Client: The target is a nuclease homologue from Alphaproteobacteria: MGRRRSPAKFLARLTGLCCAALTLASAAQADHAGPDLPEGCLAEAGSAGRELEGTLQGAELSAGDGVVYRQVDLHIPNDPAPAMANGDVQPMRFWPVADKPDRWQRQRGHLVNPATGSWVARDLVGKGVAIAAPALAPADCFPPLMRAERIARVRELGLWASEKVYSAHRPDALLPRVGRYTLVAGRVLSVGETRSTLYLNFGYRWSRDFTATIAKEELDAFTAAGVDVRSLEGAAIRIRGVLLQSGGPLVEISHPAQIERLETDGTRR

The starting nanobody is: QLQLVESGGGLVQAGGSMRLSCAASRNDFIEIMGWHRQAPGKQRELVAKIEDGITDYADSVKGRFTISRDNTKNTVYLQMNSLKVEDTAVYYCAADDITDGFDYWGQGTQVTVSS

The predicted pose of the binder on its target:
């Protein structure tokens, strides 16, 4: 078992056995039948993704071309630096979401195992290894991811054994979390507005209470995703993001999927 | 204030069935509802919980108990089948009201399983 991972050696491994050939055919048919990646996650409808091979650790694939590929839109508490790839080499398909590498030179997009259909983001979130962190993918990508996260949260899997959703109406419990990615839920008491900013207020003491902000220059993306920010007054919502402090605790919202509307039991939306 | 009212407890023979109900006085922003129980001399333990059709059960009741929620009646149910003497406890309804950050509890209903 040589340490060589040349394209010819890799292809010969896949085609050298009848089972390997059948596996390759199944992966190709899965690509044509559509990936397990939801259509809402694609920047371009119907794109096939790029076939890769590498070692997956958490949200990162260390590929044989020397490039690191990162599954986007996750927050992983205590995310280790890519140390070493001790796992097995496995096939992956990659859909880019950003056109530039990140500051760590990682390519950013979606990773799916074509043999199993496993979408890396949904798998990690469903195990409670990661929190969905909307930033780069389209808003329609997040409903199935949020469902998997909610299952992990209800069942207290992984990080959810010690993490929770915090109340927007308890700023004293939020302040110790400044700097941390946090889920916060509550009723929007009012929607305030300046020239450049919308404010979702969850209390009357703006210097003490929790607030979420949306830059007005970003509102077109919210409208396109079906989120009417100005209509949120009186609504129960869940917000996610890094907690900041500006007087009281604050979340800056830049992606429409950072807001989830909470349904009530047959009374209203 | 949110109020939780349990009903349906009582005496039942081992191997029998019983259904508990818990009605909430309002349903605004109640994200999670569930049941806990406390047997004599033991700590209160989770039995089952539900959010948006997603359920979780204690290992000791899996396959025998079923939690469900009727969103139109703002009521949670616990169907208890194949009851064992060790299921004897006071059963408490619980709900998380996310908007005020407090847990709410019912007064409890006694379930007694006789051998």
């Amino acid at each position: 078992m040589g340490r060589r991972r040349s394209p010819a050696k890799f292809l010969a491994r896949l085609t050298g056995l009848c089972c390997a050939a059948l596996t390759l055919a199944s992966a190709a048919q899965a690509d044509h039948a559509g990936p397990d990646l939801p259509e809402g996650c694609l920047a371009e409808a119907g794109s096939a993704g790029r076939e890769l091979e590498g070692t997956l650790q958490g949200a990162e694939l260390s590929a044989g071309d020397g490039v690191v590929y990162r599954q986007v839109d996750l927050h992983i508490p205590n995310d280790p630096a890519p140390a070493m790839a001790n796992g097995d080499v496995q096939p992956m398909r990659f859909w880019p979401v950003a056109d530039k590498p990140d500051r760590w030179q990682r390519q950013r997009g979606h990773l799916v195992n074509p043999a199993t259909g496993s979408w890396v983001a949904r798998d990690l979130v469903g195990k409670g290894v990661a929190i969905a962190a909307p930033a780069l993918a389209p808003a329609d990508c997040f409903p199935p991811l949020m469902r998997a996260e909610r299952i992990a949260r209800v069942r207290e899997l992984g990080l959810w054994a010690s993490e929770k959703v915090y109340s927007a109406h308890r700023p004293d419990a939020l302040l110790p979390r400044v700097g941390r990615y946090t889920l916060v839920a509550g009723r929007v008491l009012s929607v305030g507005e300046t020239r450049s900013t919308l404010y979702l207020n969850f209390g009357y003491r703006w210097s003490r209470d929790f607030t979420a902000t949306i830059a007005k220059e970003e509102l077109d993306a919210f409208t396109a995703a079906g989120v009417d920010v100005r209509s949120l007054e009186g609504a129960a919502i869940r917000i996610r993001g890094v907690l900041l402090q500006s007087g009281g605790p604050l979340v800056e919202i830049s992606h429409p999927a950072q807001i989830e509307r909470l349904e009530t039991d047959g009374t209203r939306r | 204030q949110l109020q939780l009212v349990e009903s349906g407890g009582g005496l039942v023979q081992a191997g029998g069935s019983m259904r508990l109900s818990c009605a909430a006085s309002r349903n605004d922003f109640i994200e999670i509802m569930g049941w806990h129980r406390q047997a004599p001399g033991k700590q209160r333990e989770l039995v089952a919980k539900i959010e948006d059709g997603i359920t979780d059960y204690a290992d000791s009741v899996k396959g025998r108990f079923t939690i469900s929620r009727d969103n139109t009646k703002n009521t949670v149910y616990l169907q208890m089948n194949s009851l064992k003497v060790e299921d004897t406890a006071v059963y408490y309804c619980a709900a998380d009201d996310i908007t005020d950050g407090f847990d709410y509890w019912g007064q409890g209903t006694q379930v007694t399983v006789s051998s």

Consultant: All structures and binding outcomes here are computed predictions, not measurements.

Client: The first trial puts threonine in place of the binder's Asp56, in CDR2, numbering each chain sequentially. What happens?

Consultant: Predicted binding is much weaker. Aspartate rests against the target's Arg155, whereas threonine leaves the nanobody without a reliable placement. Its branching near the backbone may fit poorly. The starting design remains the reference, our best so far.

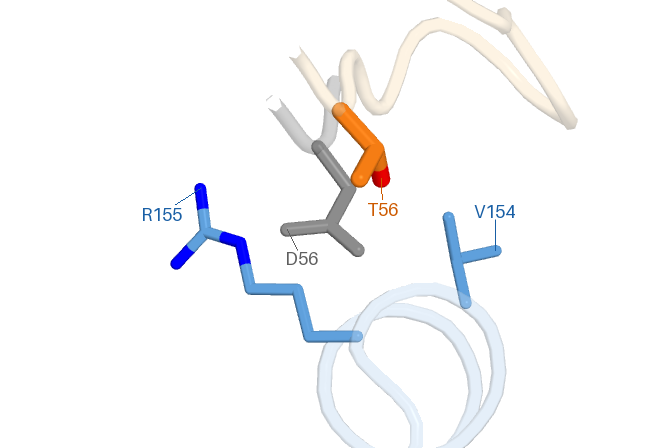
Threonine (orange, new) in place of Asp56 (gray, old), with target residues Val154 and Arg155 (blue). Throughout, dashed lines are the polar contacts of just the one model drawn; a bond that most other predictions lack is treated as absent in the text.

Client: And tryptophan in place of Glu51, also in CDR2?

Consultant: The modelled interface deteriorates. Glutamate forms a salt bridge with the target's Arg153 and touches Val154. No dependable pose emerges with tryptophan, perhaps because its ring needs too much room.

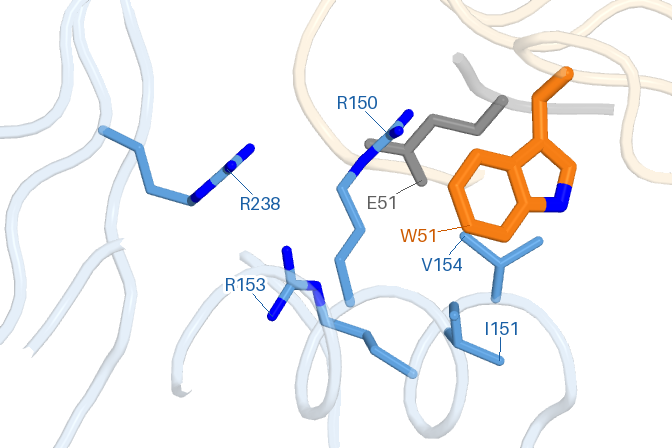
Tryptophan in place of Glu51, with target residues Arg150, Ile151, Arg153, Val154 and Arg238.

Client: What about methionine in place of Asp56?

Consultant: Predicted binding is stronger, and this becomes the reference. The binder shifts, and where aspartate meets only the target's Arg155, methionine lies along Val154, Arg155 and Glu156. A flexible, nonpolar chain plausibly suits the carbon portions of those residues.

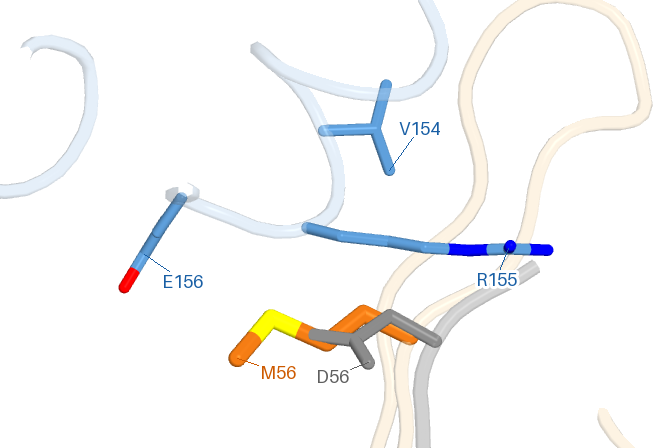
Methionine in place of Asp56, with target residues Val154, Arg155 and Glu156.

Client: Next is asparagine in place of Met56.

Consultant: Predicted binding is about the same, so methionine stays. Asparagine gives up the target's Glu156 but still touches Val154 and Arg155, and a new hydrogen bond to the Val154 backbone may compensate.

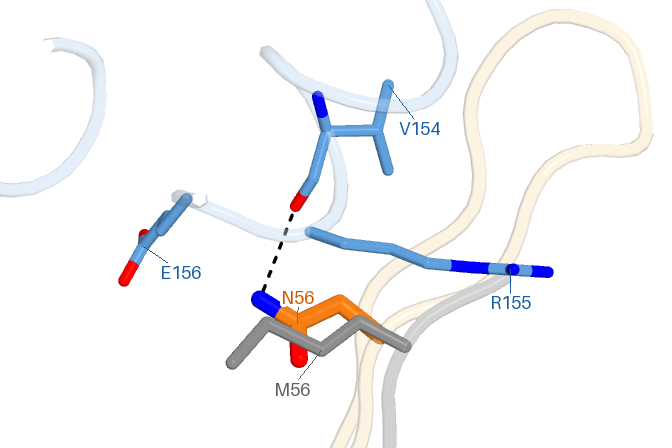
Asparagine in place of Met56, with target residues Val154, Arg155 and Glu156.

Client: How does isoleucine in place of Met56 fare?

Consultant: The modelled interface deteriorates sharply. Methionine's packing along target residues 154 to 156 gives way to an uncertain pose, so being nonpolar is evidently not enough. Like threonine, isoleucine branches near the backbone, which may be the difficulty.

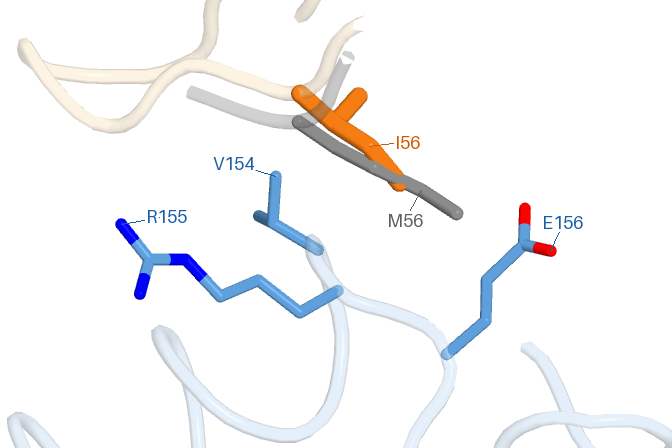
Isoleucine in place of Met56, with target residues Val154, Arg155 and Glu156.

Client: In CDR3, what does phenylalanine in place of Thr99 do?

Consultant: It leaves predicted binding essentially unchanged, and the reference stands. Threonine touches the target's Arg187. In a shifted pose, phenylalanine lies against Ala185, Gly186, Ala236 and Leu262, and the backbones of binder residues 98 and 99 hydrogen-bond to the target's Ser167. Losses may offset this: the binder's Glu51 and Phe102 part from the target's Arg238 and Arg170, respectively.

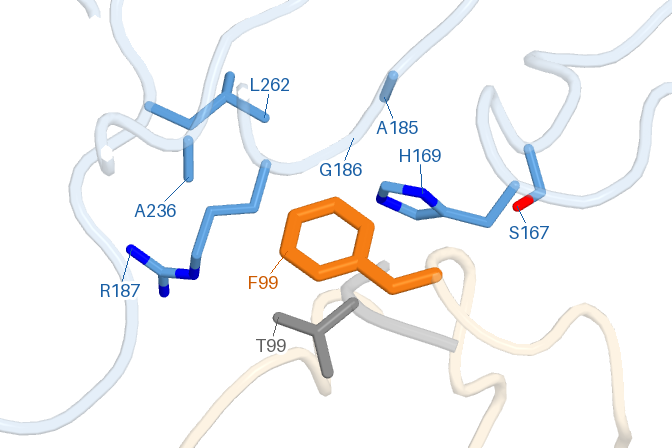
Phenylalanine in place of Thr99, with target residues including Ser167, Ala185, Arg187, Ala236 and Leu262.

Client: And arginine in place of Met56?

Consultant: Predicted binding is far weaker. Methionine's contacts go, with no credible pose to replace them. Repulsion from the target's Arg155 is one possible cause.

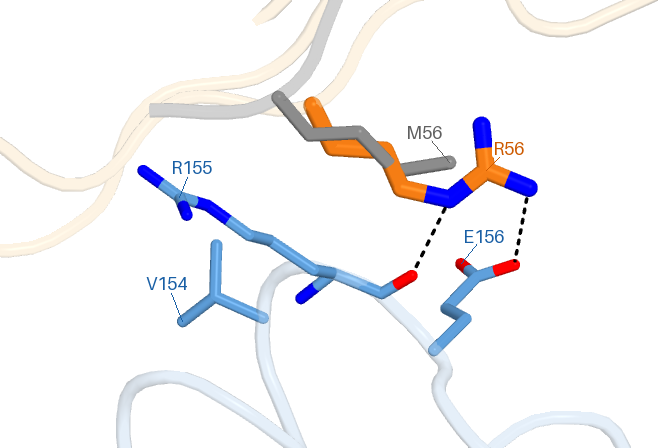
Arginine in place of Met56, with target residues Val154, Arg155 and Glu156.

Client: What about glutamine in place of Met56?

Consultant: The modelled interface deteriorates badly, and the binder has no settled position. Glutamine approaches methionine in length and shares asparagine's amide, so the contacts offer no clear explanation.

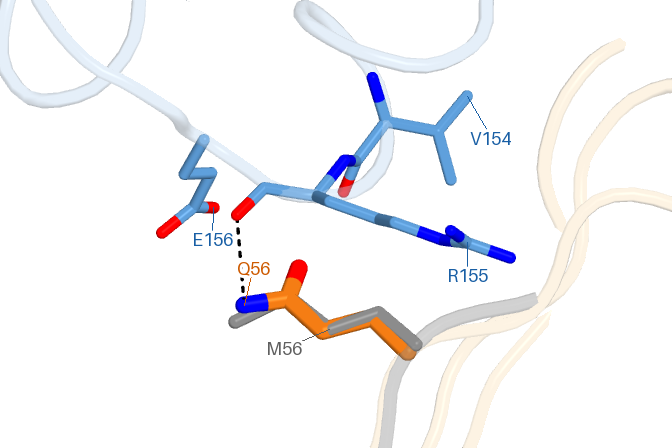
Glutamine in place of Met56, with target residues Val154, Arg155 and Glu156.

Client: The next trial has alanine in place of Glu51.

Consultant: Predicted binding is much stronger, making this the reference. Glutamate bridges to the target's Arg153 and Arg238, while alanine only grazes Arg150 and Val154. The binder resettles: its Glu31 gains a salt bridge to the target's Arg150, its Thr99 meets Ser167, and its Asp100 meets Arg153. Meanwhile its Phe29 leaves the target's Arg187 and Ala236, and its Met56 leaves Val154. The small side chain may permit an overall fit worth more than the lost bridges.

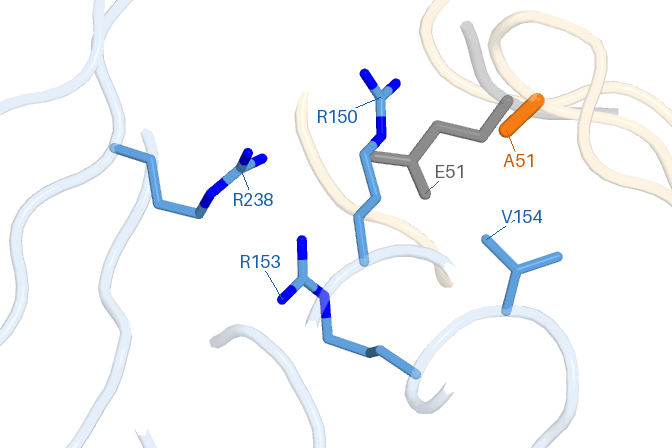
Alanine in place of Glu51, with target residues Arg150, Arg153, Val154 and Arg238.

Client: On that background, what about glutamate in place of Met56?

Consultant: Much weaker binding is predicted. Methionine sits against the target's Arg155 and Glu156, but glutamate yields no trustworthy pose. It might bring negative charge too near Glu156, although neutral glutamine also fares poorly.

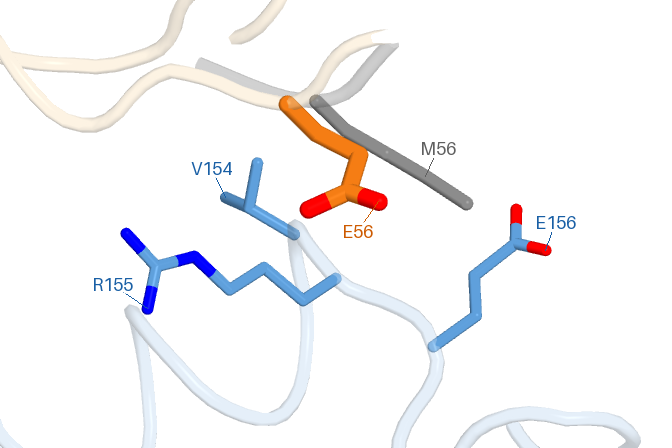
Glutamate in place of Met56, with target residues Val154, Arg155 and Glu156.

Client: And valine in place of Ile98, in CDR3?

Consultant: The modelled interface deteriorates greatly. Isoleucine packs against Ala185 and Gly186 on a target strand, whereas valine, one carbon smaller, only brushes Ala185 and Leu262. The pose moves, and the binder's Glu31 and Asp52 lose contacts with the target's Arg150. Isoleucine's extra reach seems to hold the arrangement in place.

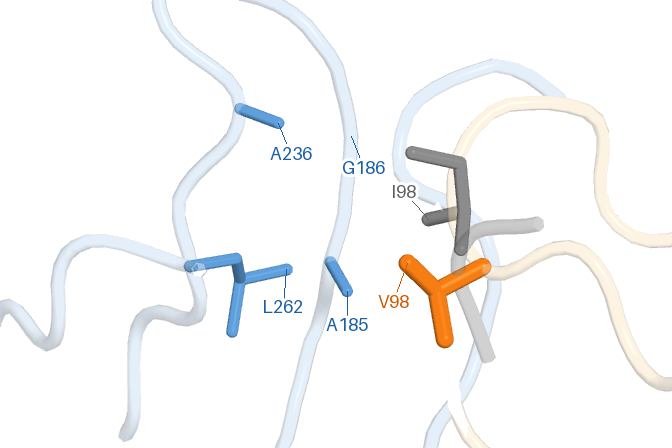
Valine in place of Ile98, with target residues Ala185, Gly186, Ala236 and Leu262.

Client: What comes of arginine in place of Asp103, also in CDR3?

Consultant: The modelled interface improves, and the replacement joins the reference. Neither residue keeps a steady hold on the target, so direct contacts do not explain the gain.

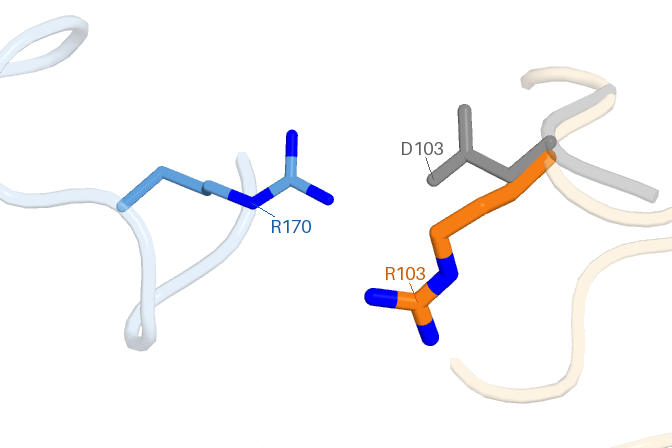
Arginine in place of Asp103, with target residue Arg170.

Client: How about tyrosine in place of Asp100, in the same loop?

Consultant: Predicted binding becomes far weaker. Aspartate makes a salt bridge with the target's Arg153 and a hydrogen bond to the Val165 backbone. Tyrosine loses both, and in a shifted pose its own backbone bonds to the target's Arg170. A bulky, neutral ring probably cannot stand in for that compact, charged anchor.

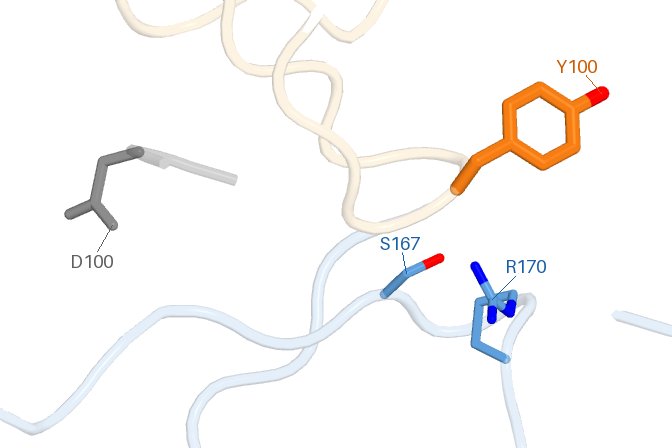
Tyrosine in place of Asp100, with the old binder laid onto the new pose and target residues Ser167 and Arg170.

Client: And glutamine in place of Arg103?

Consultant: Predicted binding holds about level, so arginine stays. Neither has a lasting target contact, though the binder's Asp100 loses its hydrogen bond to the target's Val165. Removing aspartate at 103 may therefore matter more than adding positive charge.

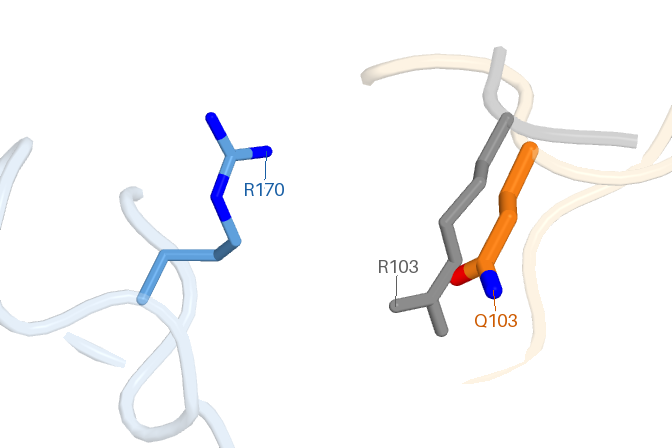
Glutamine in place of Arg103, with target residue Arg170.

Client: Which variant ranks highest overall?

Consultant: The one with Ala51, Met56 and Arg103, which has a confidently modelled interface and much stronger predicted binding than the start: QLQLVESGGGLVQAGGSMRLSCAASRNDFIEIMGWHRQAPGKQRELVAKIADGITMYADSVKGRFTISRDNTKNTVYLQMNSLKVEDTAVYYCAADDITDGFRYWGQGTQVTVSS

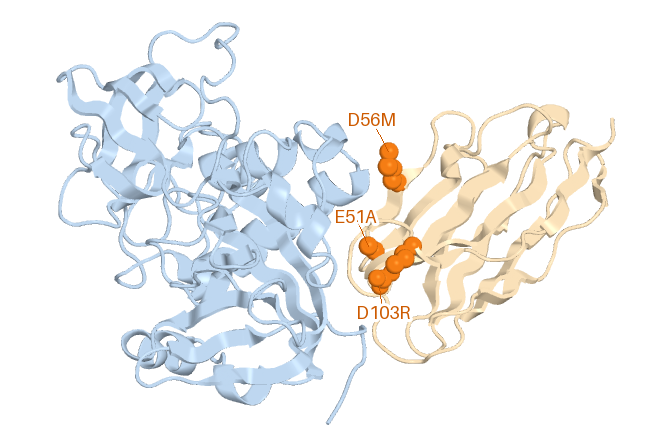
The final complex, with the target pale blue, the binder pale orange and side chains that differ from the start as orange spheres.

Client: What does this target want from a binder?

Consultant: The predictions favor acidic residues facing its arginines: Glu31 with Arg150 and Arg238, Asp52 with Arg147 and Arg150, and Asp100 with Arg153. The binder's Lys49 pairs with the target's Glu156. Nonpolar packing comes from Ile54 on the target helix, Ile98 against Ala185 and Gly186, and Phe29 along target residues 262 to 264. Of these binder positions, only 98 and 100 are probed by replacements.

The predictions also favor a small residue at 51, methionine or possibly asparagine at 56, and arginine or glutamine over aspartate at 103. They argue against tryptophan at 51, shortening Ile98, tyrosine at 100, and threonine, isoleucine, arginine, glutamine or glutamate at 56.